# Editing a minibinder against 3,4-dihydroxyphthalate decarboxylase

The target is 3,4-dihydroxyphthalate decarboxylase from Terrabacter sp.

Target sequence: MSGGYAAERQLVADACRVAAARGLSDGFLGHVSLRIDEERLLIRCRGPQERGLAWTTAADVHLVDQGGAPGAPGELDGWSPPNELPLHVEVLRSRPEAASVVHVHPRAVVAADLAGLAIRPIVGAFDIPGAKLAAGGVPVYPRGVLVRNRGLALEMVAAMGKRPVVVLRGHGLTSSGGSVQEAVLRAISVDSLARLSLQIAAAGGAQADLPAEDLAALPDLGPGFNEGVAWRHEVARMG

Starting binder sequence: EKTFEELLEEFDKDDDDFDDDYDEDDTPQDKFRKKLMRVFAKRFYGIDGNLSDDEYYAILERR

All structures and binding changes here are computational predictions, not laboratory measurements.

## L8F+R33E

In the starting binder, our first template, L8 grazes target L154, while R33 rests against target G161 and the similarly charged K162. Predicted binding deteriorates sharply after L8F+R33E, so the template stays. The variant has no reliably modelled placement on the target, and neither edit can be blamed alone.

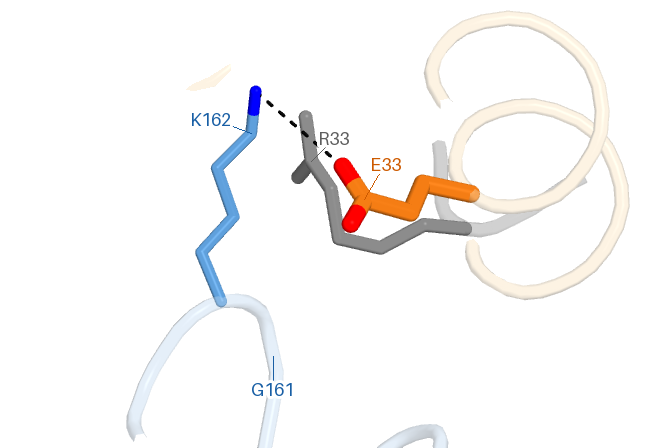
R33E beside target G161 and K162, with the old side chain gray, the new one orange and target residues blue. Throughout, dashed lines are the polar contacts of just the one model drawn; only those that persist from model to model count as bonds in the text.

## R33W

This edit puts a large ring in place of the arginine beside target G161 and K162. With R33W, binding is expected to weaken slightly, and the template keeps R33. Tryptophan additionally reaches target S94, R95 and V157, but binder E5 loses its salt bridge to target R150, which may outweigh the added packing.

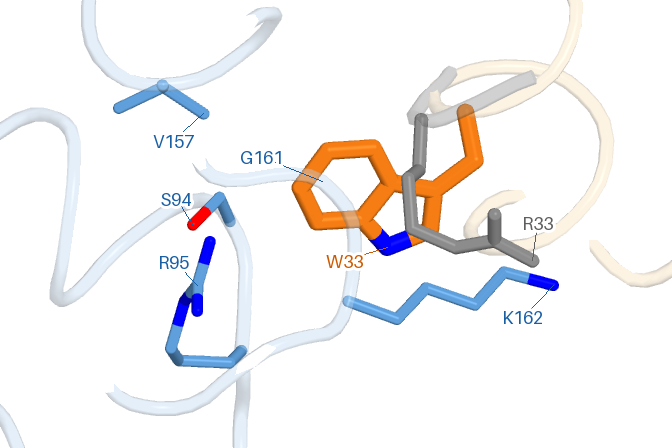
R33W with target S94, R95, V157, G161 and K162.

## E61T

Binder E61 forms a salt bridge with target R120. E61T slightly helps predicted binding and enters the template. Threonine lies against target G137 and V138, and binder L60 gains a backbone-to-backbone hydrogen bond with target V140. The shorter side chain may let helix 3 settle against this target loop.

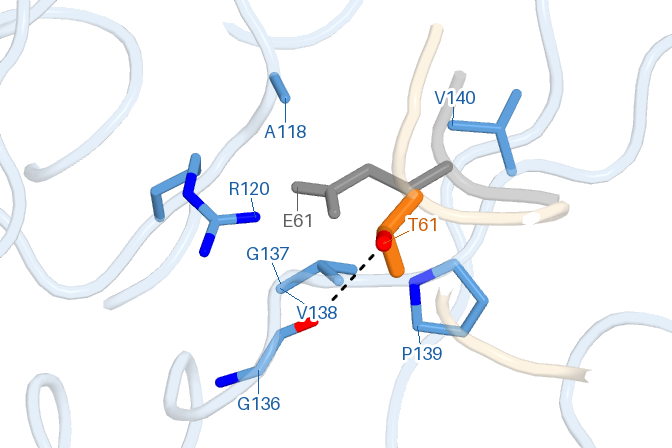
E61T near target R120, G137, V138 and V140.

## Q29F

Binder Q29, in helix 2, touches target S94 and P96. The computation gives tighter binding for Q29F, which is carried forward. Phenylalanine has the same partners, so the gain plausibly comes from a nonpolar ring covering the proline better than a flexible amide does.

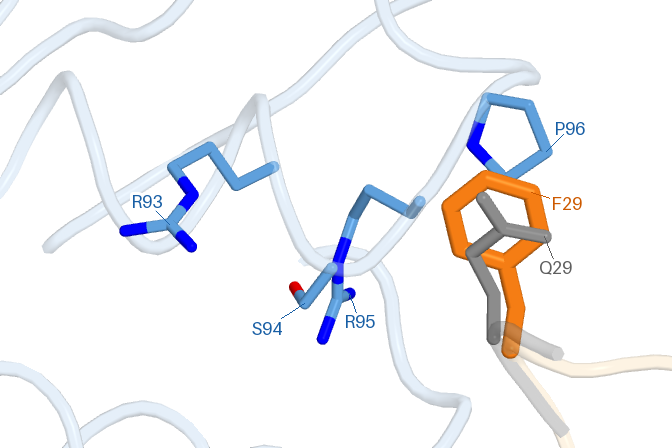
Q29F beside target S94 and P96.

## R33E

Now made alone, this edit reverses the binder's positive charge beside target G161 and K162. Computationally, the variant binds less favorably than the template and is dropped. Glutamate forms a salt bridge with target K162, but binder F29 leaves target S94 and P96. The new charge pair apparently costs more useful packing nearby.

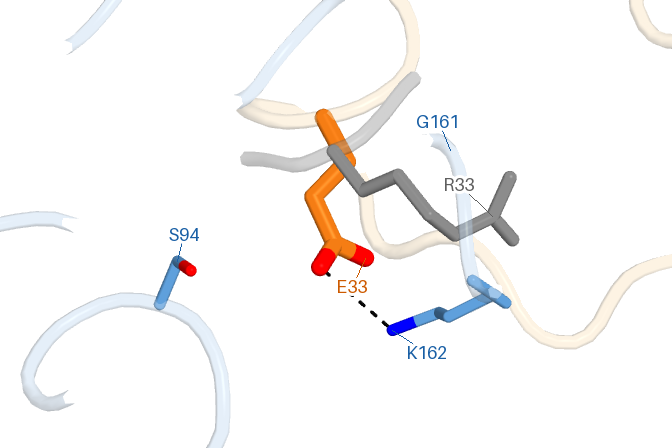
R33E with target S94, G161 and K162.

## D19E+F32H

Binder D19, in helix 1, has no persistent target contact, while F32, in helix 2, leans on target L154. Predicted binding improves after D19E+F32H, and both edits join the template. E19 still has no steady partner, and H32 only brushes target L154. The contacts do not explain the gain, and neither edit is tested alone.

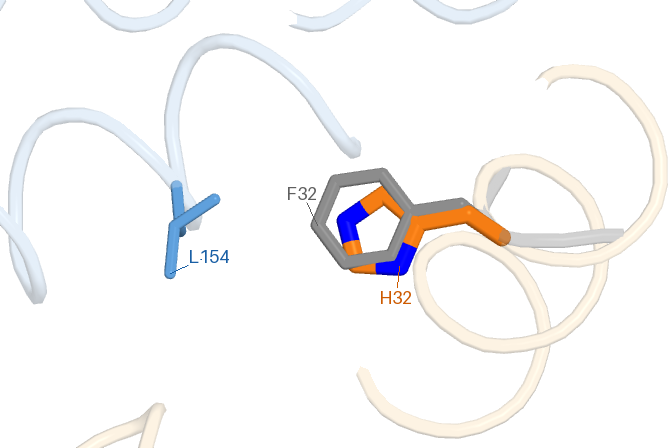
F32H beside target L154.

## R63N

The binder's terminal R63 touches target G116 and sits near the positive target R169. If R63N is introduced, binding is expected to improve slightly, so the template takes it. Asparagine keeps the G116 contact and hydrogen-bonds to target R169 and the backbone of target D113. Trading charge repulsion for hydrogen bonds may account for the small gain.

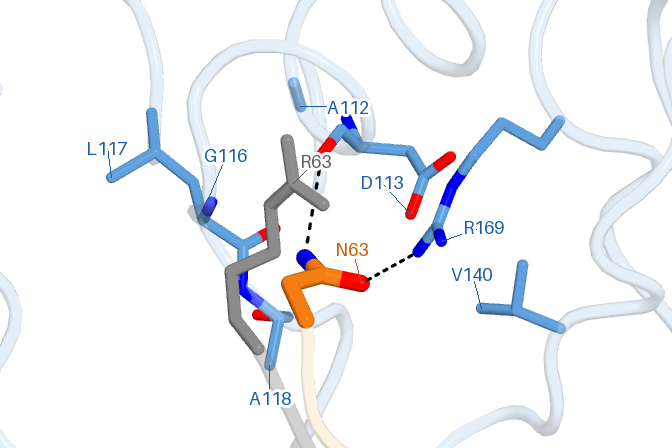
R63N with target D113, G116 and R169.

## R33K

This edit keeps the positive charge beside target G161 and K162 but changes the group carrying it. R33K hinders modelled binding and is not kept. Lysine forms a salt bridge with target E97, but approaches the positive target R95 and leaves G161. Arginine's shape therefore seems to matter beyond its charge.

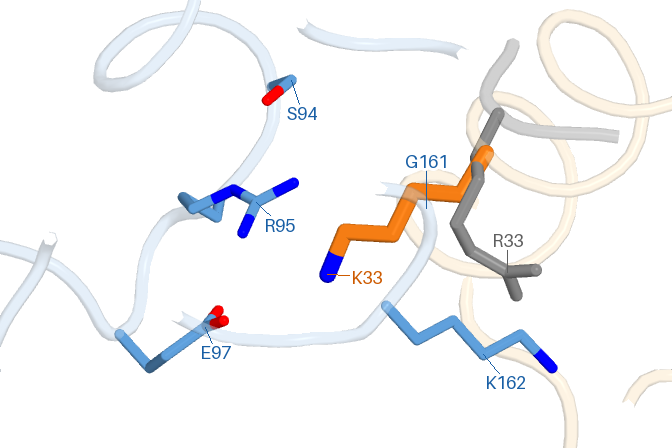
R33K among target R95, E97, G161 and K162.

## H32Y+N63R

Binder H32 skims target L154, and N63 hydrogen-bonds to target D113 and R169. Computed binding for H32Y+N63R is essentially unaltered, and the template stands. Y32 makes only glancing contact with target E90, S94, R150 and L154. R63 keeps the D113 backbone bond but again brings positive charge near R169. The two effects may be small or may cancel.

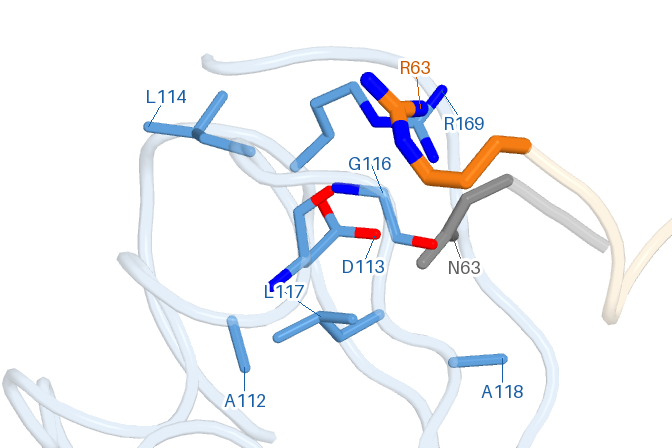
N63R with target D113, G116 and R169.

## R33Q

Here a neutral amide replaces the arginine lying against target G161 and K162. Computationally, the variant binds less well than the template, so R33 stays. Glutamine hydrogen-bonds to the backbone of target V157 but leaves K162. Binder F29 also loses target S94, and binder Y56 its bond to target A158, suggesting a wider disturbance of the fit.

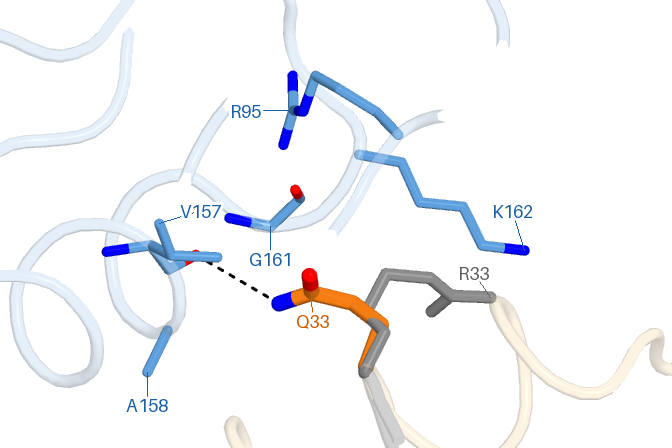
R33Q near target V157, A158, G161 and K162.

## F29S

Binder F29 covers target S94 and P96. Predicted binding deteriorates greatly after F29S, and the template keeps phenylalanine. Serine touches only P96, and is probably too small and polar to replace the ring's packing.

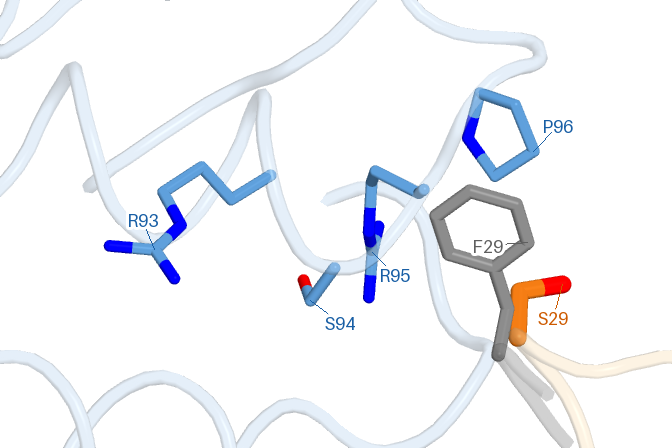
F29S beside target S94 and P96.

## R33M+Y56M

Binder R33 contacts target G161 and K162, while Y56, in helix 3, hydrogen-bonds to the backbone of target A158. With R33M+Y56M, binding is expected to weaken severely, and the pair is discarded. M33 touches target V157 and G161, M56 has no lasting contact, and binder Y57 loses its bond to the target K162 backbone. Lost hydrogen bonds may contribute, though the edits' effects cannot be separated.

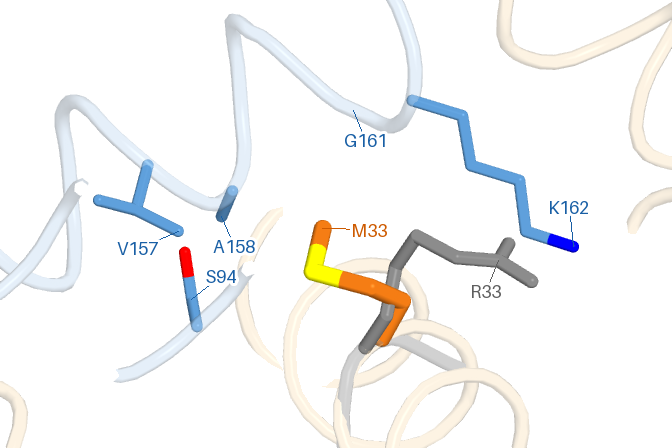
R33M with target V157, G161 and K162.

## R33D+L60W

Binder R33 lies by target G161 and K162. Binder L60 nestles against target P139 and A159, its backbone bonded to that of target V140. R33D+L60W strongly hinders predicted binding, leaving the template unchanged. No dependable bound arrangement emerges, so crowding by tryptophan and the loss of arginine's packing are only possible explanations.

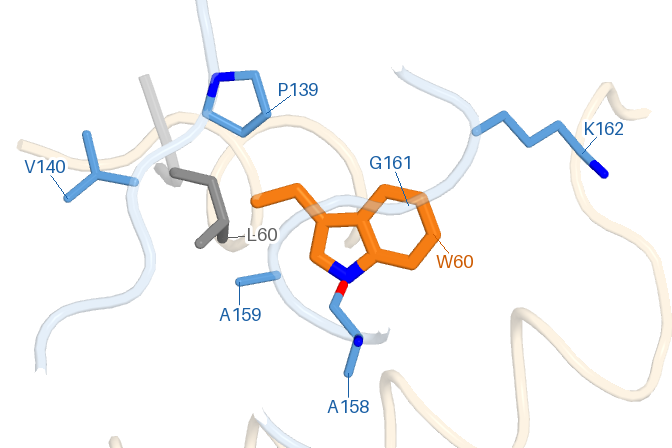
L60W near target P139, V140 and A159.

## T61R

Binder T61 sits against target G137, V138 and P139. The computation gives weaker binding for T61R, so threonine stays. Arginine retains only G137 and approaches the positive target R163, while binder N63 loses its bond to target R169. Both length and charge probably suit this site poorly.

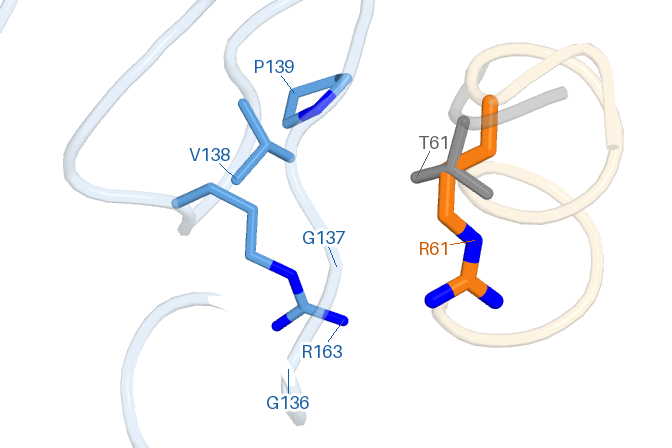
T61R with target G137, V138, P139 and R163.

## F44W

Binder F44, in helix 2, rests on target R143 and E155. Computationally, the F44W variant binds less favorably than the template and is set aside. Tryptophan adds contact with target P142 and a hydrogen bond to E155, yet binder N63 loses its bond to target R169. The larger ring may shift the binder at a cost elsewhere.

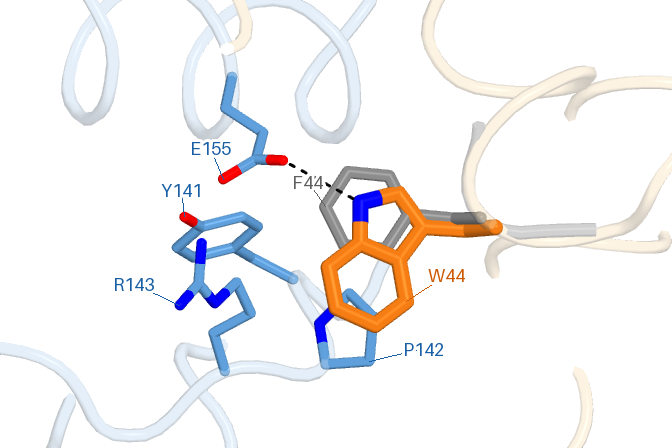
F44W beside target P142, R143 and E155.

## F44Y+T61I

Binder F44 meets target R143 and E155, and T61 meets target G137 through P139. Predicted binding deteriorates after F44Y+T61I, and neither edit is kept. Y44 hydrogen-bonds to E155, but I61 loses target V138 and binder Y56 loses its bond to target A158. Extra bulk at either position could be responsible.

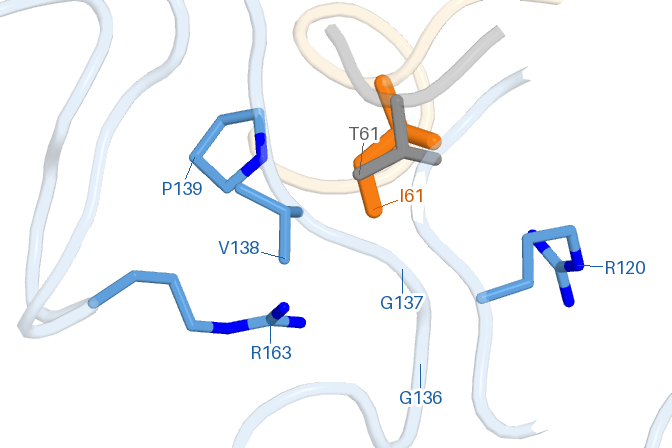
T61I with target G137, V138 and P139.

## F29D

This edit swaps the ring on target S94 and P96 for a short acid. If F29D is introduced, binding is expected to weaken greatly, so F29 remains. Like serine, aspartate reaches only P96, supporting the inference that this patch prefers a broad nonpolar partner.

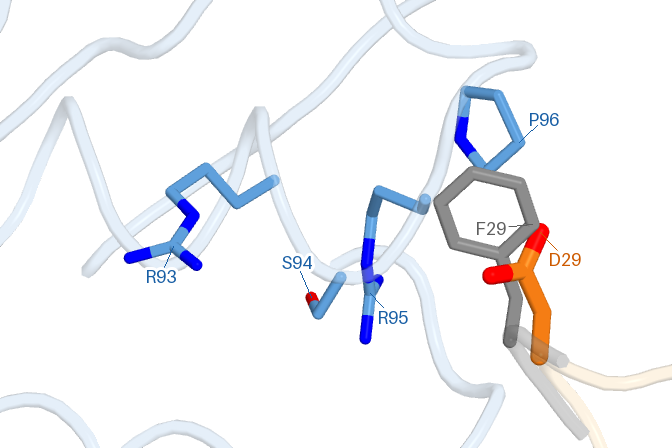
F29D beside target S94 and P96.

## L7D

Binder L7, in helix 1, makes no sustained contact with the target. L7D slightly helps predicted binding and is adopted. D7 has no steady partner either. Binder R43 no longer sits close to the similarly charged target R143, but no direct contact explains the gain.

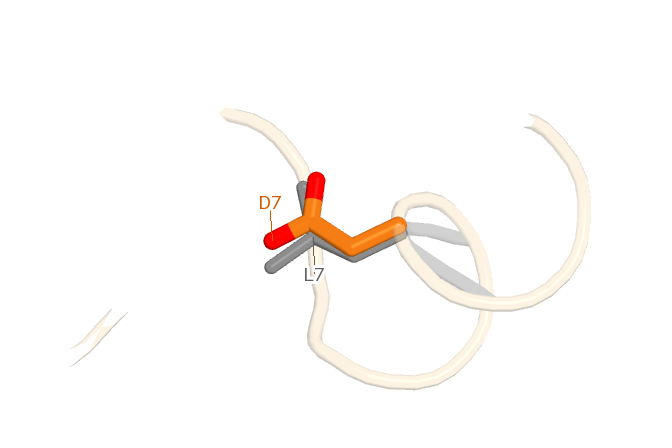
L7D, with no target residue near enough to draw.

## The resulting binder

The best design carries L7D+D19E+Q29F+F32H+E61T+R63N. Its predicted binding is far better than the starting binder's, and its interface is modelled with moderate confidence.

Final binder sequence: EKTFEEDLEEFDKDDDDFEDDYDEDDTPFDKHRKKLMRVFAKRFYGIDGNLSDDEYYAILTRN

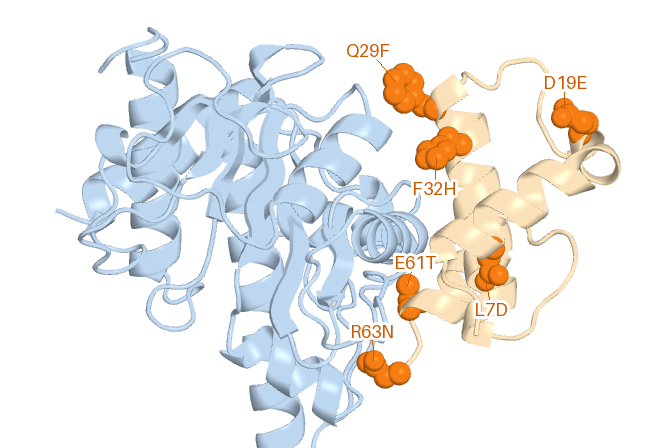
The final complex, with the target pale blue, the binder pale orange and side chains that differ from the start as orange spheres.

## What this target wants from a binder

On binder helix 2, the predictions favor an aromatic ring at 29 against target S94 and P96, arginine at 33 along target G161 and K162, and phenylalanine at 44 by target R143 and E155. Toward the binder's end, they favor a small threonine at 61 against target G137 and V138 and, mildly, a neutral hydrogen-bonding residue at 63 by target R169.

Binder F4, L36, F40 and L60 supply nonpolar packing, and Y56 and Y57 hydrogen-bond to the target backbone. Binder E5, R43 and D53 pair with target R150, E155 and K162, respectively. None of these is edited alone, so their value is inferred mainly from the modelled contacts.

The predictions disfavor small polar or acidic residues at binder position 29, tryptophan at 44, arginine at 61 and every replacement tried alone at 33. They also caution against adding a salt bridge or hydrogen bond at the expense of the existing fit.